A binder for this site on the NTE family protein from Fodinibius faced two kinds of chemistry. Nonpolar side chains on helices and loops offered surface to bury, while a nearby acidic patch presented charges that are costly to withdraw from water without a partner.

The target sequence was: MAEQNRKIALVLSGGGAKGAFQVGVLDIFCERGYEFDVVSGVSVGALNGAMIATRQFTELQKLWRTIRKEDILRSHSLGEVIKQFVLYKIGIADPPRGLNNLTPLKRLLSNHLFGKEVRIPFHFGFVPLESGHYVNATIRREGHRIDEDDILRILASSAIPFQFEPVDFYDQTLVDGGIRHISPIAQVLPYNPDEIVILPTKPLDGRQEEAEVNDILQIGKRSIDVMLDEIFIEDIQRFVQINRLVGQASRQGVTLKKPDNTLYRHINATIVAPTQILGDSLDFGEGVLQDRYDRGQQRAREVLKRSGANNEITF

The starting design, a two-helix minibinder of 65 residues, was: GVTEEEVDFLFGFFPAVAEGYGRRAKERLRRRGEEELIEHVDDLVAWMRELLARQQERVKEAVRS

Here is the predicted structure of the unmutated complex.
């Protein structure tokens, strides 16, 4: 482990149960002596990121080996969905609140994170509906112990619109940050990292597998997942494009400026993405989580064989 | 399989959820006396509905195949 002073940032996408892939990748990175100095995460990436930031990787691995769908959410039946909507349309009931309930996830976050000490800056995000703007939330103070307010804000990062009820936080109505702008990459750039490690849960080529879905609720859940996944892939593609342009400009002696007059900076990036679609973000089926974890390990080994090239983005 | 009519039902449900989100946020803004910000909530709900309409057409095309 020759470069102990290197600052390495970790960026974790969302993807529900596909987060098992990220944990598999991280197992190999830890085996290779990687230590992260800042982490940002969205949705499940915020859960995984929080466990990294509190130095609980072994517990995170145990969690993903045993986690079930009911530990994360409680689904409404099709009958409940139909009833809620019909009663609303005829003027009897309030508008429906979503397909699922996230109370189990709140309990799970509390059990693993409450009172834990944050060891590195941790970024995540959500959208208060009252403002409509993405909030870059951070927990960065050394010695800070995660409290109930932190738990609620981290939970909000997973409150995917239409699937879940919003999270109440004092006088605000919070939802997942993906509906506005997922820029977990932008959250770590001010730390001037020497390397940024990005762990998506979808292939970078934007490929979408058309799955046969025989259940209208599953079509709804998948449709929302597709919308959010497209936003995140676009953020990665934008980062890659800008990073290349900055590198070209630098070789020509040109320094590019952002609109706020700060400078663009070329950054070594390692992106470890699956090569095949990982499937449904809400599939916690027997063997599925293990397969995703194993694929994460395999992909990390493949990508790390290619790492070491100067000022390049490694896939 | 799933019919276009079933897809239309689902994509009527999601905008109703978005309306519920907006109603909750606007109620909070009114309680705080911040009614001038209601336009922001309405804009966000409209944006959500536009995204859902695009996705609805994608899904209907897939069901037709």
């Amino acid at each position: 482990m020759a470069e102990q002073n290197r600052k390495i940032a970790l960026v974790l996408s969302g993807g529900g149960a596909k987060g098992a892939f990220q944990v598999g990748v991280l197992d190999i990175f830890c085996e290779r002596g990687y230590e992260f100095d800042v982490v940002s995460g969205v949705s499940v990436g915020a859960l995984n990121g929080a466990m990294i930031a509190t130095r609980q990787f072994t517990e995170l691995q145990k969690l993903w080996r045993t986690i079930r769908k009911e530990d994360i959410l409680r689904s409404h039946s099709l009958g409940e969905v139909i009833k809620q909507f019909v009663l609303y349309k005829i003027g009897i009931a309030d508008p429906p609140r979503g397909l699922n309930n996230l109370t189990p996830l709140k309990r799970l976050l509390s059990n693993h994170l409450f009172g834990k000490e944050v060891r590195i800056p941790f970024h995540f995000g959500f959208v208060p509906l009252e403002s409509g703007h993405y909030v870059n939330a951070t927990i960065r103070r050394e010695g800070h112990r995660i409290d109930e307010d932190d738990i609620l804000r981290i939970l909000a990062s997973s409150a995917i619109p239409f699937q879940f009820e919003p999270v109440d936080f004092y006088d605000q109505t919070l939802v997942d940050g993906g509906i506005r702008h997922i820029s977990p990459i932008a959250q770590v750039l001010p730390y001037n990292p020497d390397e940024i490690v990005i762990l998506p849960t979808k292939p970078l080529d934007g490929r979408q597998e058309e799955a046969e879905v025989n259940d209208i609720l599953q079509i709804g859940k998948r449709s929302i997942d597709v919308m959010l996944d497209e936003i995140f892939i676009e953020d990665i593609q934008r980062f890659v494009q800008i990073n290349r342009l900055v590198g070209q400009a630098s070789r020509q002696g040109v320094t590019l400026k952002k609109p706020d007059n700060t400078l663009y900076r070329h950054i070594n990036a390692t992106i470890v993405a699956p090569t095949q679609i990982l499937g449904d973000s809400l599939d916690f089926g027997e063997g599925v989580l293990q397969d995703r974890y194993d694929r994460g390990q395999q992909r990390a080994r493949e990508v790390l064989k290619r790492s070491g090239a100067n000022n390049e983005i490694t896939f | 399989g799933v019919t276009e009519e079933e897809v239309d039902f689902l994509f009527g449900f999601f905008p109703a959820v978005a309306e519920g989100y907006g109603r909750r946020a606007k109620e909070r803004l009114r309680r705080r006396g911040e009614e001038e910000l209601i336009e922001h909530v309405d804009d966000l709900v409209a944006w959500m509905r536009e995204l859902l309409a695009r996705q609805q057409e994608r899904v209907k095309e897939a069901v037709r195949s």

Every structure and outcome here reflects a computed view of the interface, with nothing measured at the bench. Each variant was made from the best design so far and judged against it, and only improvements were carried forward.

All told, the variant with E6D, F11N, R28I and L52I was predicted to bind more weakly. The binder's Arg28 had formed a salt bridge with target Asp168 and hydrogen bonds with Thr173 and the Gln172 backbone, which an isoleucine side chain cannot do. That loss was a plausible cause, but the variant could not be placed reliably, and no mutation was isolated.

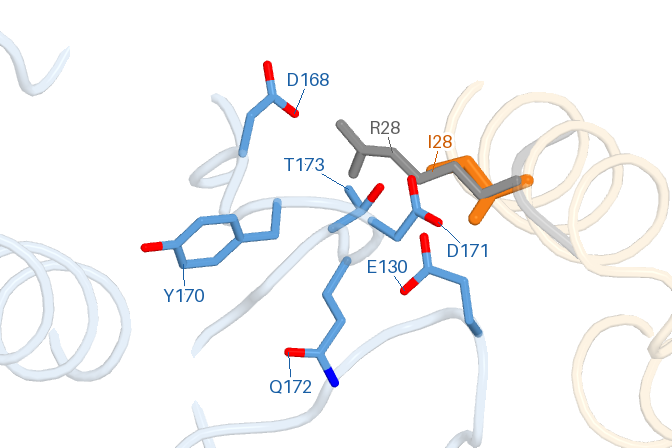
R28I near target Asp168, Asp171 and Thr173, with the old side chain gray, the new one orange and target residues blue. These views use one predicted model apiece and draw its polar contacts as dashes; the text counts only contacts that most of the models share.

If tested, F9L would be expected to come out level with the best design so far. Leucine lay against target Ile82 and Phe85 as phenylalanine had, suggesting that this patch did not require an aromatic partner.

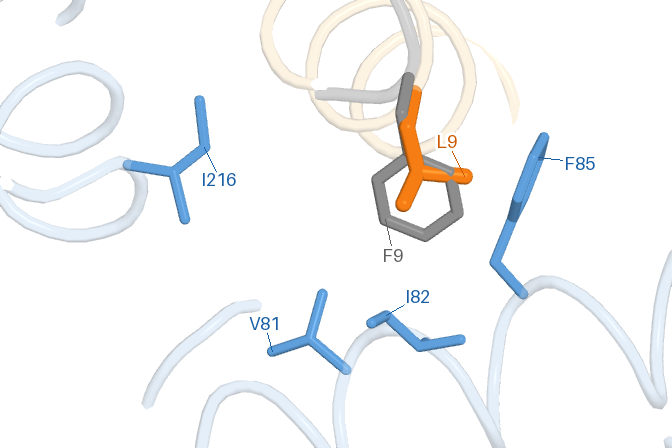
F9L beside target Val81, Ile82 and Phe85.

The computed verdict on P15Y was improved binding, and the mutation was kept. Neither residue made lasting contact with the target, so direct contacts did not explain the gain. Removing proline may have regularized the first helix, farther along which Arg28 gained a salt bridge to target Glu130.

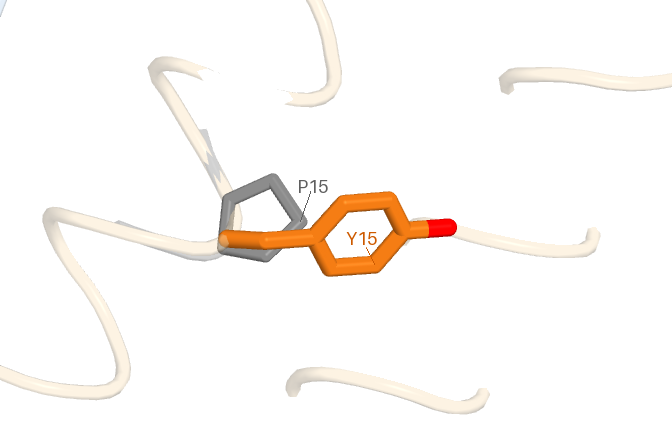
P15Y, with no target residue near enough to be drawn.

Modelling suggested that F14I, V17F, E19L and L29S left affinity far lower than before. The binder's Phe14 had nestled among target Leu99, Phe162, Gly220 and Ile224, with Val17 against Pro96, Arg97 and Phe162. Shrinking one and enlarging the other may have spoiled the fit, although no dependable structure emerged to show it.

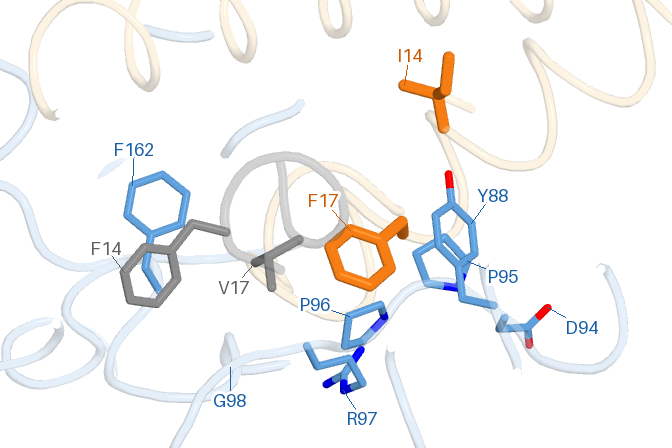
V17F and F14I laid onto the earlier design's pose, near target Pro96, Arg97 and Phe162.

Overall, the G12V, H40R and L51Y variant was predicted to bind about as before. Val12 settled against target Phe85, Arg40 hydrogen-bonded to His133, and Tyr51 bonded to the backbone of Ser223 and Met227. The binder's Phe13 lost contact with Phe85, however, perhaps offsetting these additions.

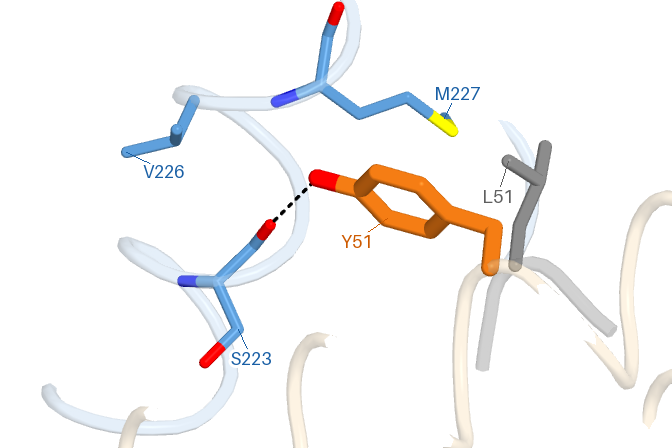
L51Y beside target Ser223, Val226 and Met227.

In a test, G1S would be expected to roughly match the best design so far. The terminal glycine had only grazed target Asn214, and serine found no steady partner.

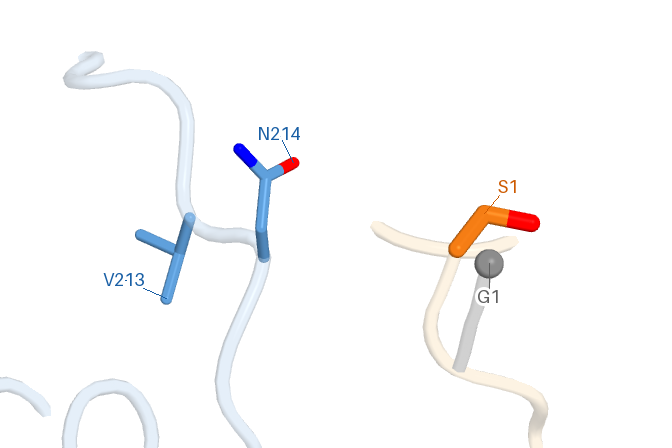
G1S near target Val213 and Asn214.

For F13Y, H40K and L51Q, the modelled verdict was improved binding, and all were retained. Tyr13 preserved the ring's contacts with target Val81, Phe85, Pro96, Gly98 and Leu99 while adding hydrogen bonds to Gln84 and the Gly98 backbone. Lys40 merely brushed the target, and Gln51 stayed against Met227. A hydroxyl finding partners at the rim of a nonpolar pocket was an attractive explanation, though F13Y was never tried alone.

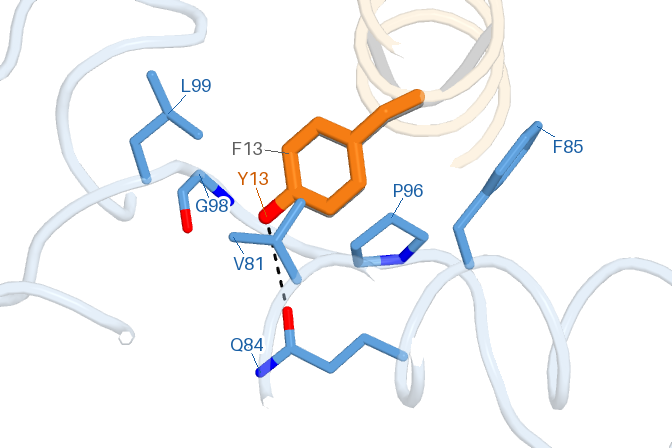
F13Y among target Val81, Gln84, Phe85 and Gly98.

The model suggested that E6Q left affinity about where it was. Glutamine leaned more closely on target Ile216 than glutamate had, while elsewhere the binder's Arg31 lost its salt bridge to Asp171.

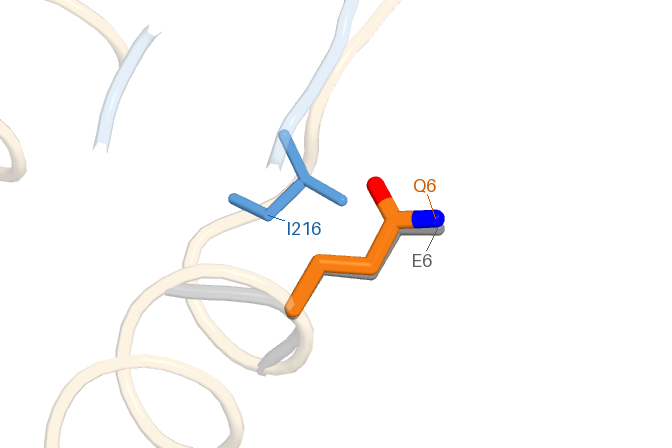
E6Q beside target Ile216.

Taken together, L10F, F14T and M48R were predicted to weaken binding greatly. Thr14 still touched target Phe162 but no longer reached Leu99, Gly220 or Ile224, and Phe10 lost Ile219. Arg48 left Phe162 for Pro161 and Ile179 and formed a salt bridge with Asp176. The new ion pair apparently could not repay the lost nonpolar burial.

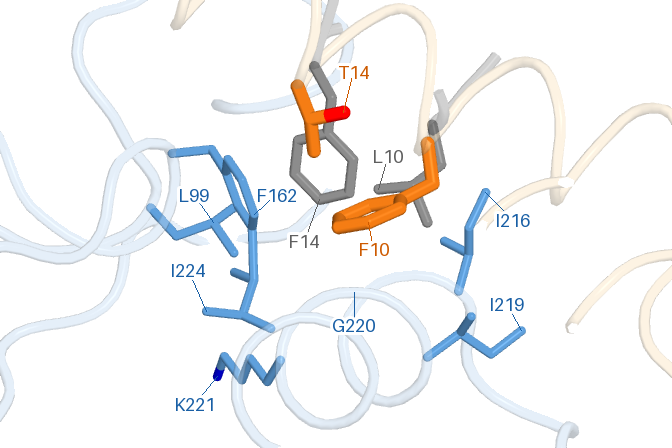
L10F and F14T near target Leu99, Phe162, Ile216 and Ile224.

Were V17A tested, it would be expected to draw level with the best design so far. Alanine kept target Pro96 and Phe162 but gave up Arg97. The binder's Tyr21 now rested on Arg97 and Phe162, possibly compensating for its smaller neighbor.

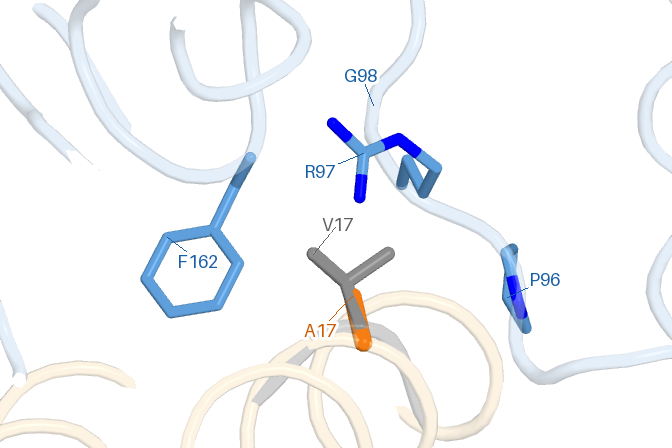
V17A beside target Pro96, Arg97 and Phe162.

The predicted verdict on G1S, F9L, V17A and E39P together was improved binding, and this became the best design so far. Leu9 and Ala17 made the same contacts as when introduced singly, neither Ser1 nor Pro39 held the target, and the binder's Lys40 gained a hydrogen bond to target His133. Proline may have repositioned that adjacent lysine, but the other mutations, each neutral in earlier designs, could also have helped in combination.

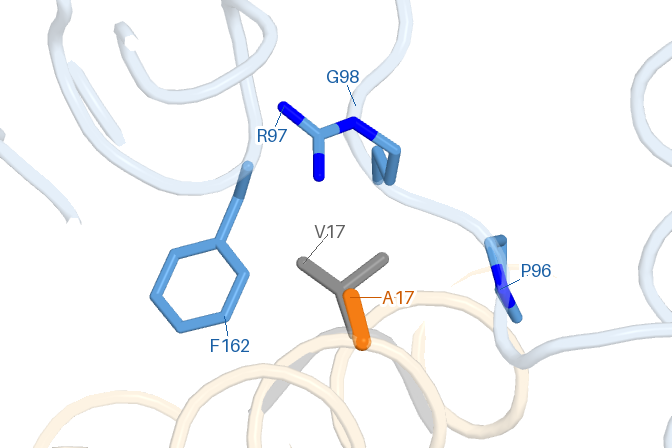
V17A with target Pro96, Arg97, Gly98 and Phe162.

According to the model, Y13L, R23E and R58Y lowered affinity. Leu13 retained only target Val81 and Phe85, forfeiting tyrosine's hydrogen bonds and loop contacts. Glu23 lost arginine's hold on Tyr88 and Pro95, while Tyr58 met Ala211. Either loss could have contributed.

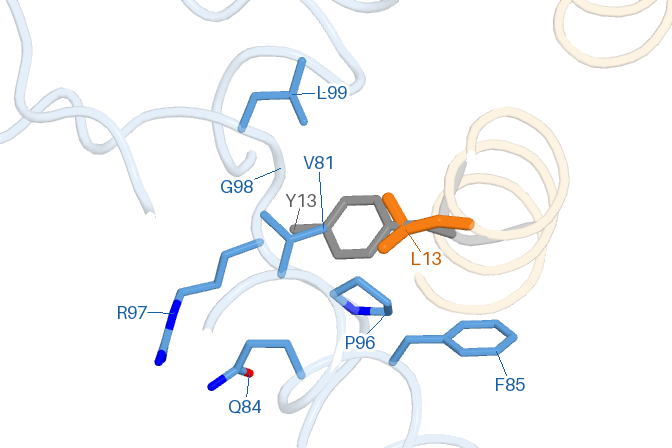
Y13L among target Val81, Gln84, Phe85 and Pro96.

On balance, the L10P, R31E and L52V variant was computed to bind more weakly. Pro10 kept target Ile216 but lost Gly220, and, lacking a backbone amide hydrogen, may have disturbed the first helix. Charge reversal at binder position 31 removed the salt bridge to target Asp171, whereas Val52 still touched Phe162.

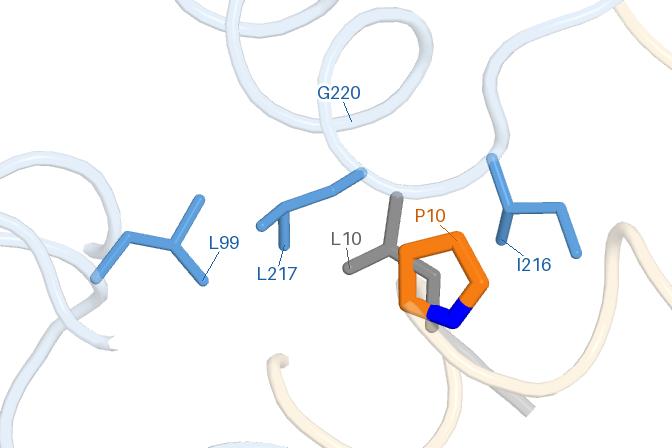
L10P near target Ile216, Leu217 and Gly220.

If tested, the L9W, G12F, F14L and Q55Y variant would be expected to fall far behind the best design so far. Trp9 extended to target Leu78, Phe12 lay on Phe85, and Tyr55 reached Val226. Leu14, however, kept only Phe162, as threonine had, suggesting that bulk added elsewhere could not replace a filled pocket.

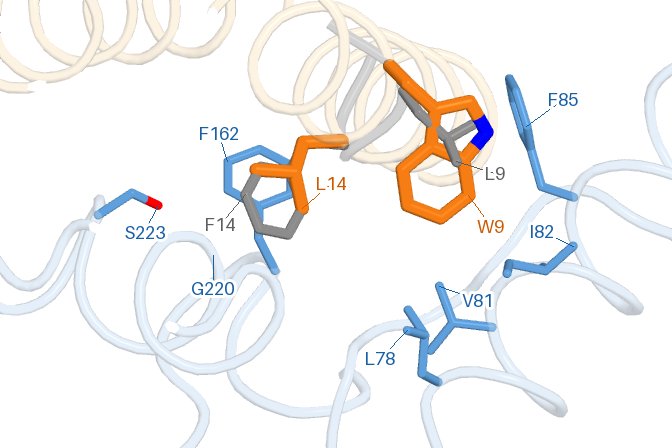
F14L and L9W near target Leu78, Ile82, Phe85 and Phe162.

The computed verdict on L52I, Q55Y and R58K was sharply reduced binding. Ile52 remained on target Phe162, Tyr55 kept Ser223 and added packing and a backbone hydrogen bond at Met227, and Lys58 lost only a glancing contact with Val226. These contacts did not account for so large a decline.

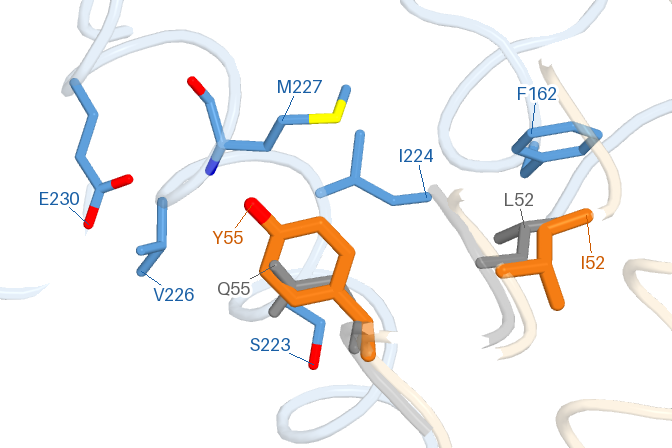
Q55Y and L52I near target Phe162, Ser223 and Met227.

The best design overall carried G1S, F9L, F13Y, P15Y, V17A, E39P, H40K and L51Q. It was predicted to bind far better than the starting design, through a confidently modelled interface.

Its sequence was: SVTEEEVDLLFGYFYAAAEGYGRRAKERLRRRGEEELIPKVDDLVAWMREQLARQQERVKEAVRS

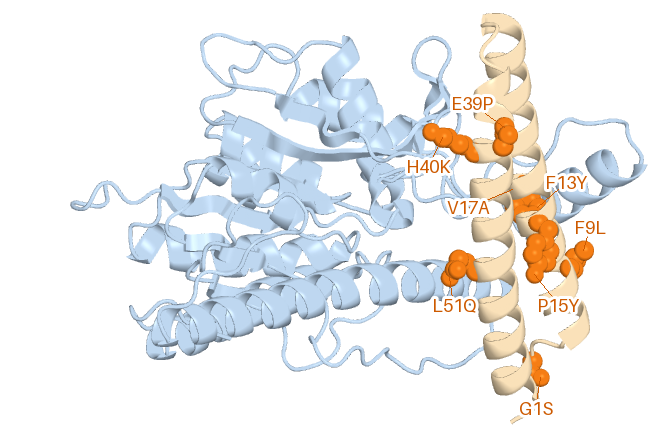
The final complex, with the target pale blue, the binder pale orange and side chains that differ from the start as orange spheres.

The predictions favored a binder whose first helix presented a closely fitted nonpolar face. Phe14 spanned target Leu99, Phe162, Gly220 and Ile224, Tyr13 combined burial with hydrogen bonds to Gln84 and Gly98, and Leu10 covered Ile216. Binder position 9 accepted leucine or phenylalanine, position 17 accepted alanine or valine, and position 15 did better with tyrosine than proline. Tyr21, never varied, lay against the target's Phe162 loop, as did Met48 and Leu52 from the second helix. The binder's Arg28, Arg31 and Arg32 supplied positive charge to the acidic patch of Glu130, Asp168 and Asp171.

The predictions disfavored variants that shrank Phe14, removed the ring at 13, put proline at 10, stripped arginine from 23, 28 or 31, replaced Met48 or Leu52, or placed tyrosine at 55. Each of those mutations came with others, so individual blame remained uncertain. The most consistent large penalty accompanied the loss of Phe14 or the arrival of Tyr55, and extra contacts alone were no assurance of stronger predicted binding.